# Fitting an antibody to a charged helical surface

How can a binder cover greasy helix faces while satisfying the charges beside them? This is the problem posed by the Transfer Agent protein of Robiginitomaculum sp. Nothing here is measured: every structure and effect on binding is a computed prediction.

Target: MSTINRPRGETGLCINGKTYALCLTLGALAQIETVLETSSLDDLSARLRQLRAADVLMVLEALLMGGGNPLSEAELQAANIDPAQTASAIAQAFSSAMKDI

Starting antibody Fv: VH: EVQLVESGGGLVQPGRSLRLSCAASGFTFDDDSMHWVRQAPGKGLEWVSGISGSGLFTDYADSVKGRFTISRDNAKNSLYLQMNSLRAEDTALYYCAKEKITRGPHYKEKFYWGQGTLVTVSS VL: DIQMTQSPSSLSASVGDRVTITCRASQSIRKNLNWFQHKPGKAPKLLIYGASNLQSGVPSRFSGSGSGTDFTLTISSLQPEDFATYYCQQRYFLIGLTFGQGTKLEIK

Backbone model:
């Protein structure tokens, strides 16, 4: 049973059989903007619509950091993660954060 | 010149299946998100489904989730929509669309559209 | 799903009039909104992207404004060829799109 704080904007993702919280905090956002080389939220939103497979792990790493249980890129590369669930969890994390702003 | 050509539409009975195709040319197919958008008679445009360039991300309108499956074959420059358990309300002109977004300080967005393929679901 | 509500559903105006069409999102989409023109028998045409950026080849009488939940398309001096249905479309987040219900613009 996971402890996902929906009002804070957390969403869950199962990684290697354990549920992790994802959250688009200001720190997570800053990391994503740096990694994707964007200068504004509007540029970020456009960039995310063309997210490459390599970028997915970096975005996921940032969201896990925001959720309080960071995993490294190496740990994520080795992890058993369902692509469809990953896409859904990332989408929910961004949607939840943008709804509260 | 970007060209998108839809095919596979037709008349089908409710509960049956149909597979739409969209042949693309004039661009590098791998980089761009692709979409299916439909317009029922007398109604507005409705987004049906989308897929990222790599195929890793897909999404669906609530009205078609669980019944429709979007896919792409980048080696064949083709986009597909598998439509199962068709209903009368799925009757529409189905457009294939390509979304192009450039990166950088000169962000630009373009959409390219096919002419549509008609799907009629009727007894 | 983010809901997009356009106003008005239809309107009639004369050549030379200033026309304003509005679009409201059910939650903030920042500037992730496009405007399309759709004429019978044609594919939709992108007019404005990112709320306010005029697409190449679109006449300067078209402009867009807004951010967050409230957006406006303005035609500063209506021309006969502007008879069409206009759609706002959010393109917020990864793959999803949502169209407004459309505004049919009729020329008197």
């Amino acid at each position: 049973m996971s402890t996902i704080n929906r009002p804070r904007g957390e969403t869950g993702l199962c990684i290697n059989g354990k549920t992790y919280a994802l959250c688009l905090t200001l720190g997570a956002l800053a990391q994503i903007e740096t990694v994707l080389e964007t200068s504004s939220l509007d540029d970020l939103s456009a960039r995310l619509r063309q997210l490459r497979a390599a970028d997915v792990l970096m975005v996921l790493e940032a969201l896990l950091m925001g959720g309080g249980n960071p995993l490294s890129e190496a740990e994520l590369q080795a992890a058993n993660i369902d692509p469809a669930q990953t896409a859904s969890a990332i989408a929910q994390a961004f949607s939840s954060a943008m709804k509260d702003i | 010149e970007v060209q998108l050509v839809e095919s596979g539409g037709g008349l089908v009975q409710p509960g049956r299946s149909l597979r739409l195709s969209c042949a693309a040319s004039g661009f590098t197919f791998d980089d761009d998100s692709m979409h299916w958008v439909r317009q029922a008679p007398g109604k507005g445009l409705e987004w049906v489904s989308g897929i990222s360039g790599s195929g890793l991300f897909t999404d669906y309108a609530d009205s078609v989730k669980g019944r429709f499956t979007i896919s792409r074959d980048n080696a064949k420059n083709s986009l597909y929509l598998q439509m199962n358990s068709l209903r009368a309300e799925d009757t529409a002109l189905y457009y294939c669309a390509k979304e192009k977004i450039t990166r950088g300080p000169h962000y630009k967005e373009k959409f390219y559209w096919g002419q549509g393929t008609l799907v009629t679901v009727s007894s | 799903d983010i809901q997009m509500t356009q106003s008005p559903s239809s309107l009639s105006a004369s050549v030379g009039d200033r026309v304003t069409i509005t679009c409201r999102a059910s939650q903030s989409i920042r500037k992730n909104l496009n405007w399309f023109q759709h004429k019978p028998g044609k594919a939709p045409k992108l007019l404005i992207y990112g709320a306010s950026n005029l697409q190449s080849g679109v006449p300067s009488r078209f402009s867009g404004s807004g951010s967050g939940t409230d957006f406006t398309l303005t035609i500063s001096s209506l021309q006969p060829e502007d008879f069409a249905t206009y759609y706002c479309q959010q393109r917020y987040f990864l793959i999803g799109l949502t169209f407004g219900q459309g505004t049919k613009l009729e020329i008197k």

Numbering is sequential along each chain. Binder residues are marked heavy or light; unmarked residues are the target's. Each variant mutates the incumbent, the best design so far.

## 1. Light position 93

Once F to Y at position 93 is introduced, the binder is predicted to bind more loosely. Light F93, in CDR-L3, rests against F94 and hydrogen-bonds to R49 through its backbone. The variant has no reliable pose; perhaps the hydroxyl suits this greasy spot poorly. Phenylalanine stays.

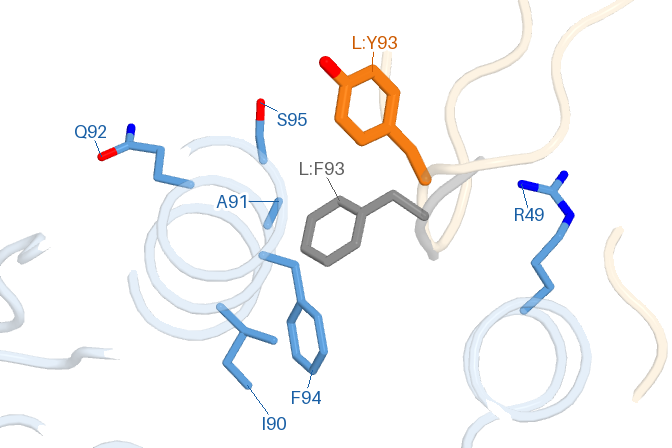
Light F to Y at position 93, overlaid on the earlier pose near R49 and F94, with the old side chain gray, the new orange and target residues blue. Here and below, any dashes link polar atoms that lie close in one sampled model; only those that persist from model to model count as bonds in the text.

## 2. Heavy position 107

The variant with Y to G at position 107 is predicted to associate less readily than the incumbent. Heavy Y107, in CDR-H3, touches A46. Glycine removes the ring and may loosen the loop, leaving no dependable pose. Tyrosine stays.

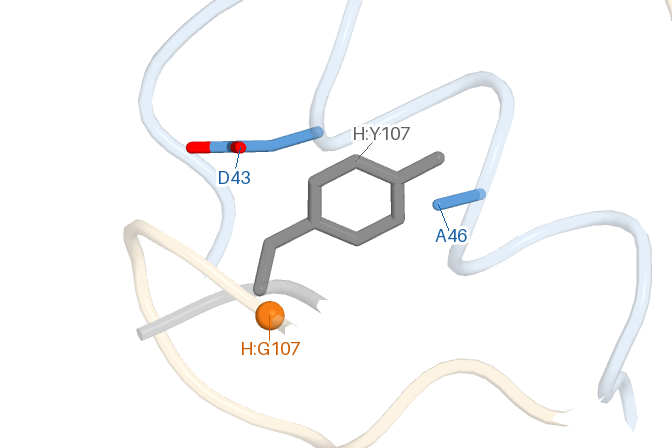
Heavy Y to G at position 107, with D43 and A46.

## 3. Heavy position 54

With S to E at position 54, predicted affinity is far higher. Serine in this CDR-H2 position makes no lasting contact, whereas glutamate lies against R52 and hydrogen-bonds to the A53 backbone. Its reach and negative charge probably suit the neighbouring arginine. Heavy R103 also gains a D43 salt bridge and contact with A46. This becomes the incumbent.

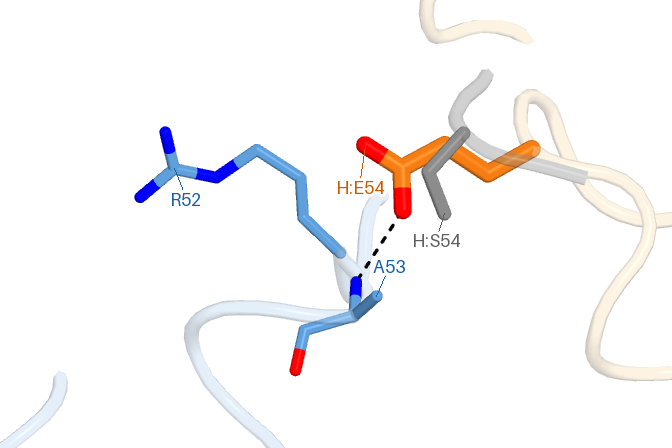
Heavy S to E at position 54, with R52 and A53.

## 4. Heavy position 103

The form carrying R to L at position 103 is predicted to grip far less tightly. Heavy R103, in CDR-H3, pairs with D43 and lies along A46 and R47. Leucine removes the like charge near R47 but cannot form the salt bridge, and no trustworthy pose emerges. Arginine stays.

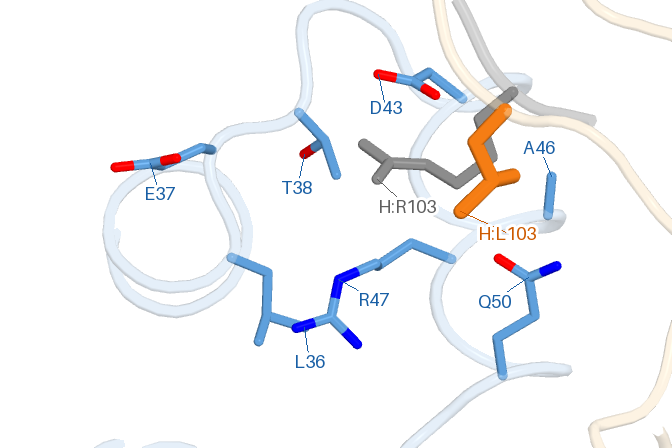
Heavy R to L at position 103, overlaid on the earlier pose near D43, A46 and R47.

## 5. Heavy position 56

With L to R at position 56, modelled association deteriorates sharply. Heavy L56, in CDR-H2, sits against A53, P83 and A87. This nonpolar patch offers a charge no partner, which may explain why the variant's pose is uncertain. Leucine stays.

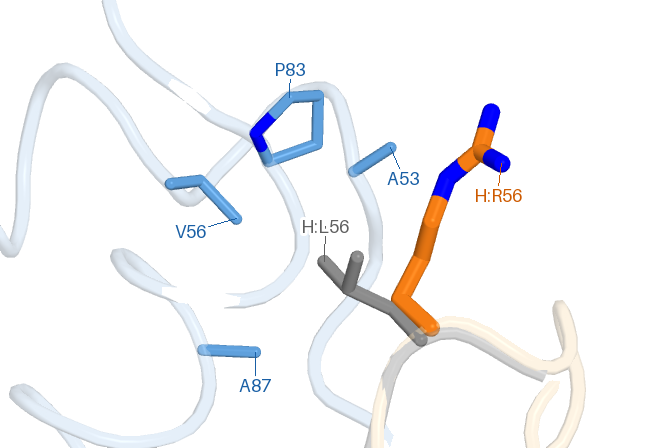
Heavy L to R at position 56, overlaid on the earlier pose near A53, P83 and A87.

## 6. Heavy position 53

Once G to P at position 53 is made, the binder is expected to bind more tightly. Glycine has no stable contact; proline meets Q50 and may stiffen CDR-H2. The heavy D30 backbone gains a hydrogen bond to R52, while that of heavy I101 loses one to Q50. This is the new incumbent.

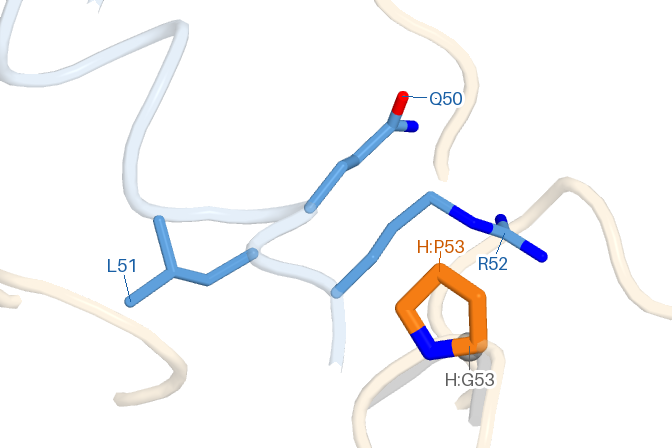
Heavy G to P at position 53, with Q50 and R52.

## 7. Heavy position 103

Tried on the new incumbent, R to L at position 103 gives a variant predicted to associate far less readily. Heavy R103 now bonds to the E37 backbone as well as D43. Leucine's side chain can do neither, and the pose is again unresolved. Arginine stays.

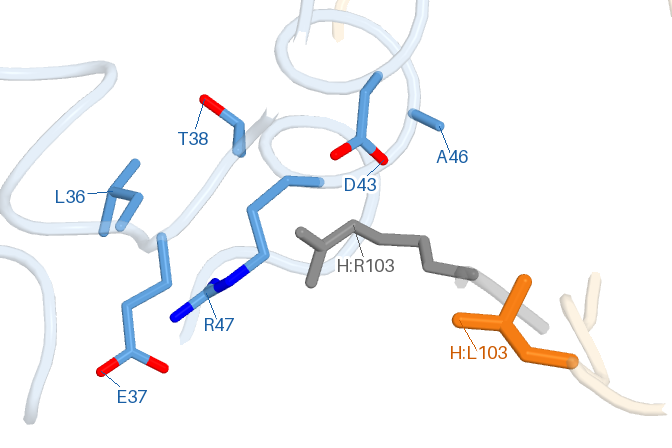
Heavy R to L at position 103, overlaid on the earlier pose near E37 and D43.

## 8. Heavy position 53

For P to Y at position 53, computed affinity is lower. Tyrosine gives up proline's Q50 contact and only grazes R52. Heavy D32 and I101 gain hydrogen bonds to Q50, but heavy D30 and S33 lose theirs to R52 and R49. A compact, rigid residue seems to fit better, so proline stays.

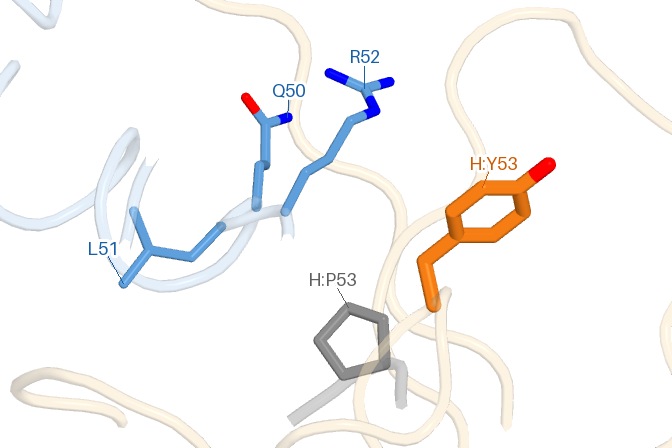
Heavy P to Y at position 53, with Q50 and R52.

## 9. Heavy position 103

The form with R to N at position 103 is predicted to grip less tightly. Asparagine touches R47 and hydrogen-bonds to its backbone, but loses E37, D43 and A46. Polarity apparently replaces only part of what a long cation supplies. Arginine stays.

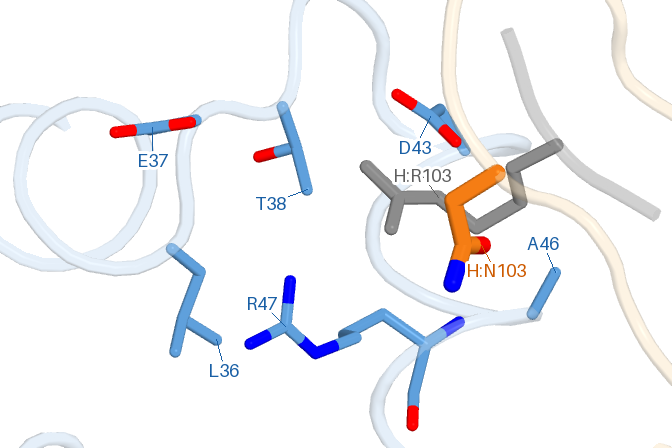
Heavy R to N at position 103, with E37, D43 and R47.

## 10. Heavy position 57

With F to M at position 57, modelled association declines. Heavy F57, in CDR-H2, spans L51, V56, A87 and I90; methionine keeps only A87. A broad ring probably fills this hydrophobic surface better than a flexible chain. Phenylalanine stays.

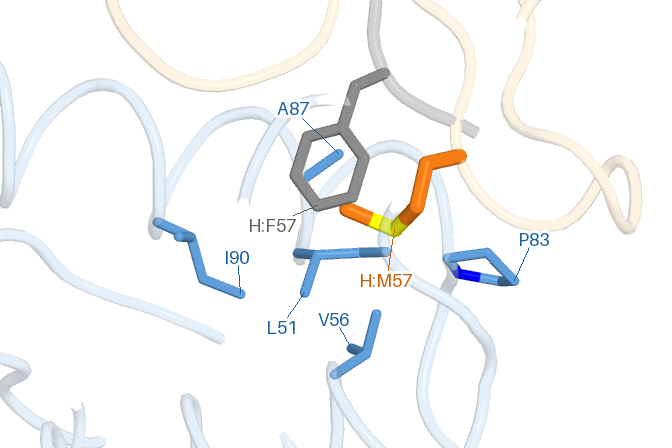
Heavy F to M at position 57, with L51, V56, A87 and I90.

## 11. Light position 95

Once I to P at position 95 is introduced, predicted binding is looser. Both residues bond to R49 through the CDR-L3 backbone, so the local contact explains little. Farther away, heavy R103 trades D43 for D55 and leaves A46, suggesting a shifted fit. Isoleucine stays.

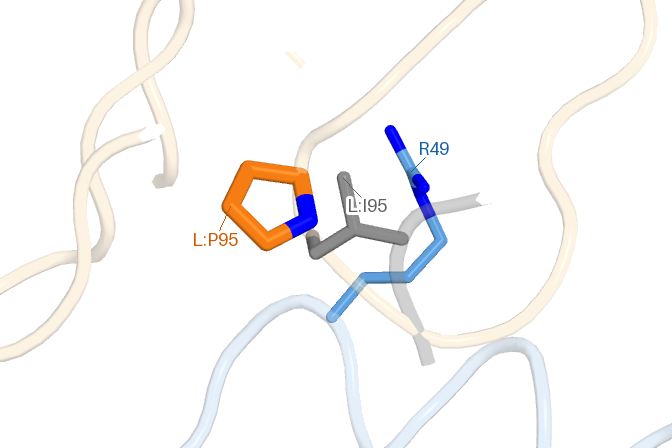
Light I to P at position 95, with R49.

## 12. Heavy position 103

The variant with R to F at position 103 is expected to associate far less readily, and has no convincing pose. Phenylalanine offers bulk but cannot replace arginine's bonds to E37 and D43. As with leucine and asparagine, losing them is the likely cost. Arginine stays.

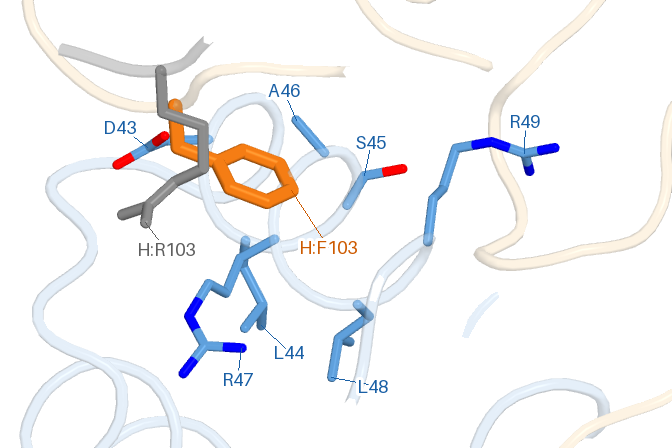
Heavy R to F at position 103, overlaid on the earlier pose near D43, A46 and R47.

## 13. Heavy position 54

For E to T at position 54, predicted affinity is much lower. The incumbent's glutamate forms a salt bridge with R52 and bonds to the A53 backbone; threonine merely brushes A53. Like serine, it is short and uncharged, so reach and charge probably matter. Glutamate stays.

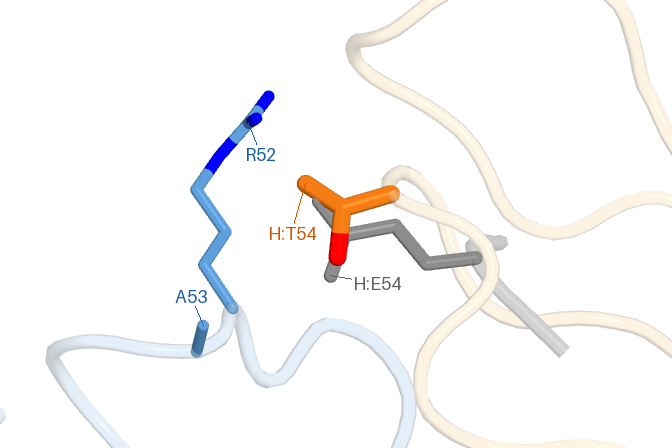
Heavy E to T at position 54, with R52 and A53.

## 14. Light position 94

The form with L to R at position 94 is predicted to grip far less tightly. Light L94, in CDR-L3, nestles against L48 and A91, its backbone bonded to R49. Arginine loses these contacts and scarcely meets R49, plausibly because a cation suits neither the greasy patch nor the neighbouring charge. Leucine stays.

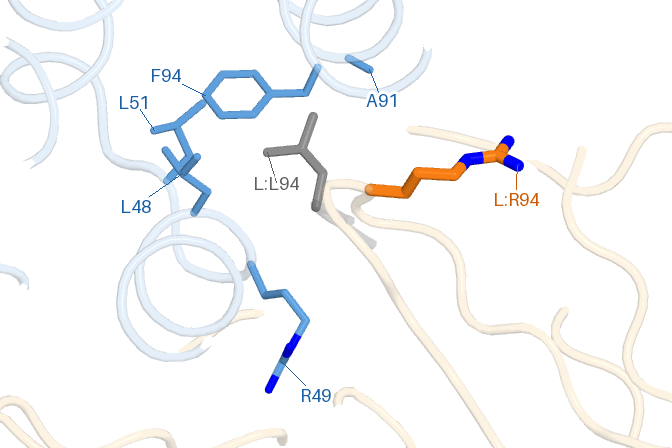
Light L to R at position 94, with L48, R49 and A91.

## 15. Light position 91

With R to N at position 91, modelled association improves. Light R91, in CDR-L3, lies against R49. Asparagine keeps that contact and adds a hydrogen bond from its own backbone, probably while relieving charge repulsion. Light N32, light F93 and heavy I101 gain hydrogen bonds to D42, S45 and Q50, respectively. This becomes the incumbent.

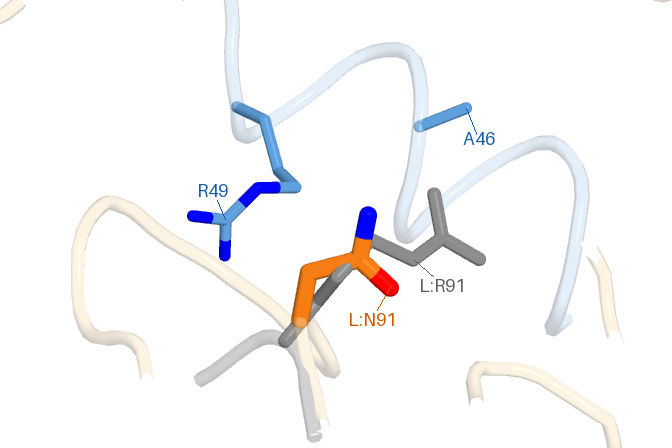
Light R to N at position 91, with A46 and R49.

## What this target wants

The best design combines heavy S to E at position 54, heavy G to P at position 53 and light R to N at position 91. It is predicted to bind far better than the start, with a confidently modelled interface.

Final design: VH: EVQLVESGGGLVQPGRSLRLSCAASGFTFDDDSMHWVRQAPGKGLEWVSGISPEGLFTDYADSVKGRFTISRDNAKNSLYLQMNSLRAEDTALYYCAKEKITRGPHYKEKFYWGQGTLVTVSS VL: DIQMTQSPSSLSASVGDRVTITCRASQSIRKNLNWFQHKPGKAPKLLIYGASNLQSGVPSRFSGSGSGTDFTLTISSLQPEDFATYYCQQNYFLIGLTFGQGTKLEIK

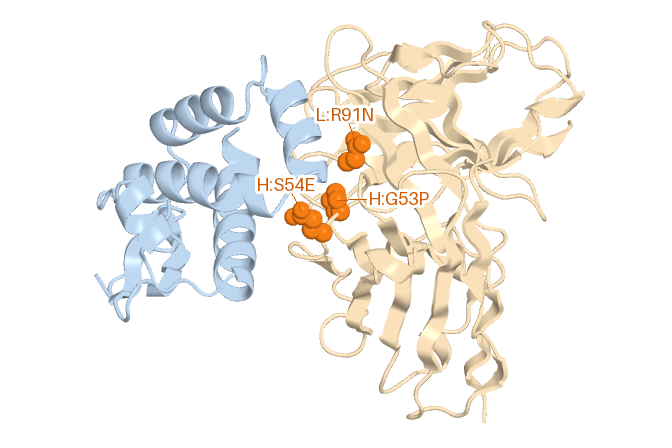
The final complex, with the target pale blue, the binder pale orange and mutated side chains as orange spheres.

The predictions favor surrounding R49 with heavy E99 and the backbone of light 91 and 93 to 96, with neutral asparagine at light 91. They favor an acid at heavy 54 for R52, arginine at heavy 103 for D43 and E37, and proline at heavy 53 against Q50. The nonpolar patches prefer leucine at heavy 56 and light 94, and phenylalanine at heavy 57 and light 93.

They disfavor charges on those patches, neutral replacements for the salt bridges at heavy 54 and 103, tyrosine at heavy 53 or light 93, glycine at heavy 107 and proline at light 95.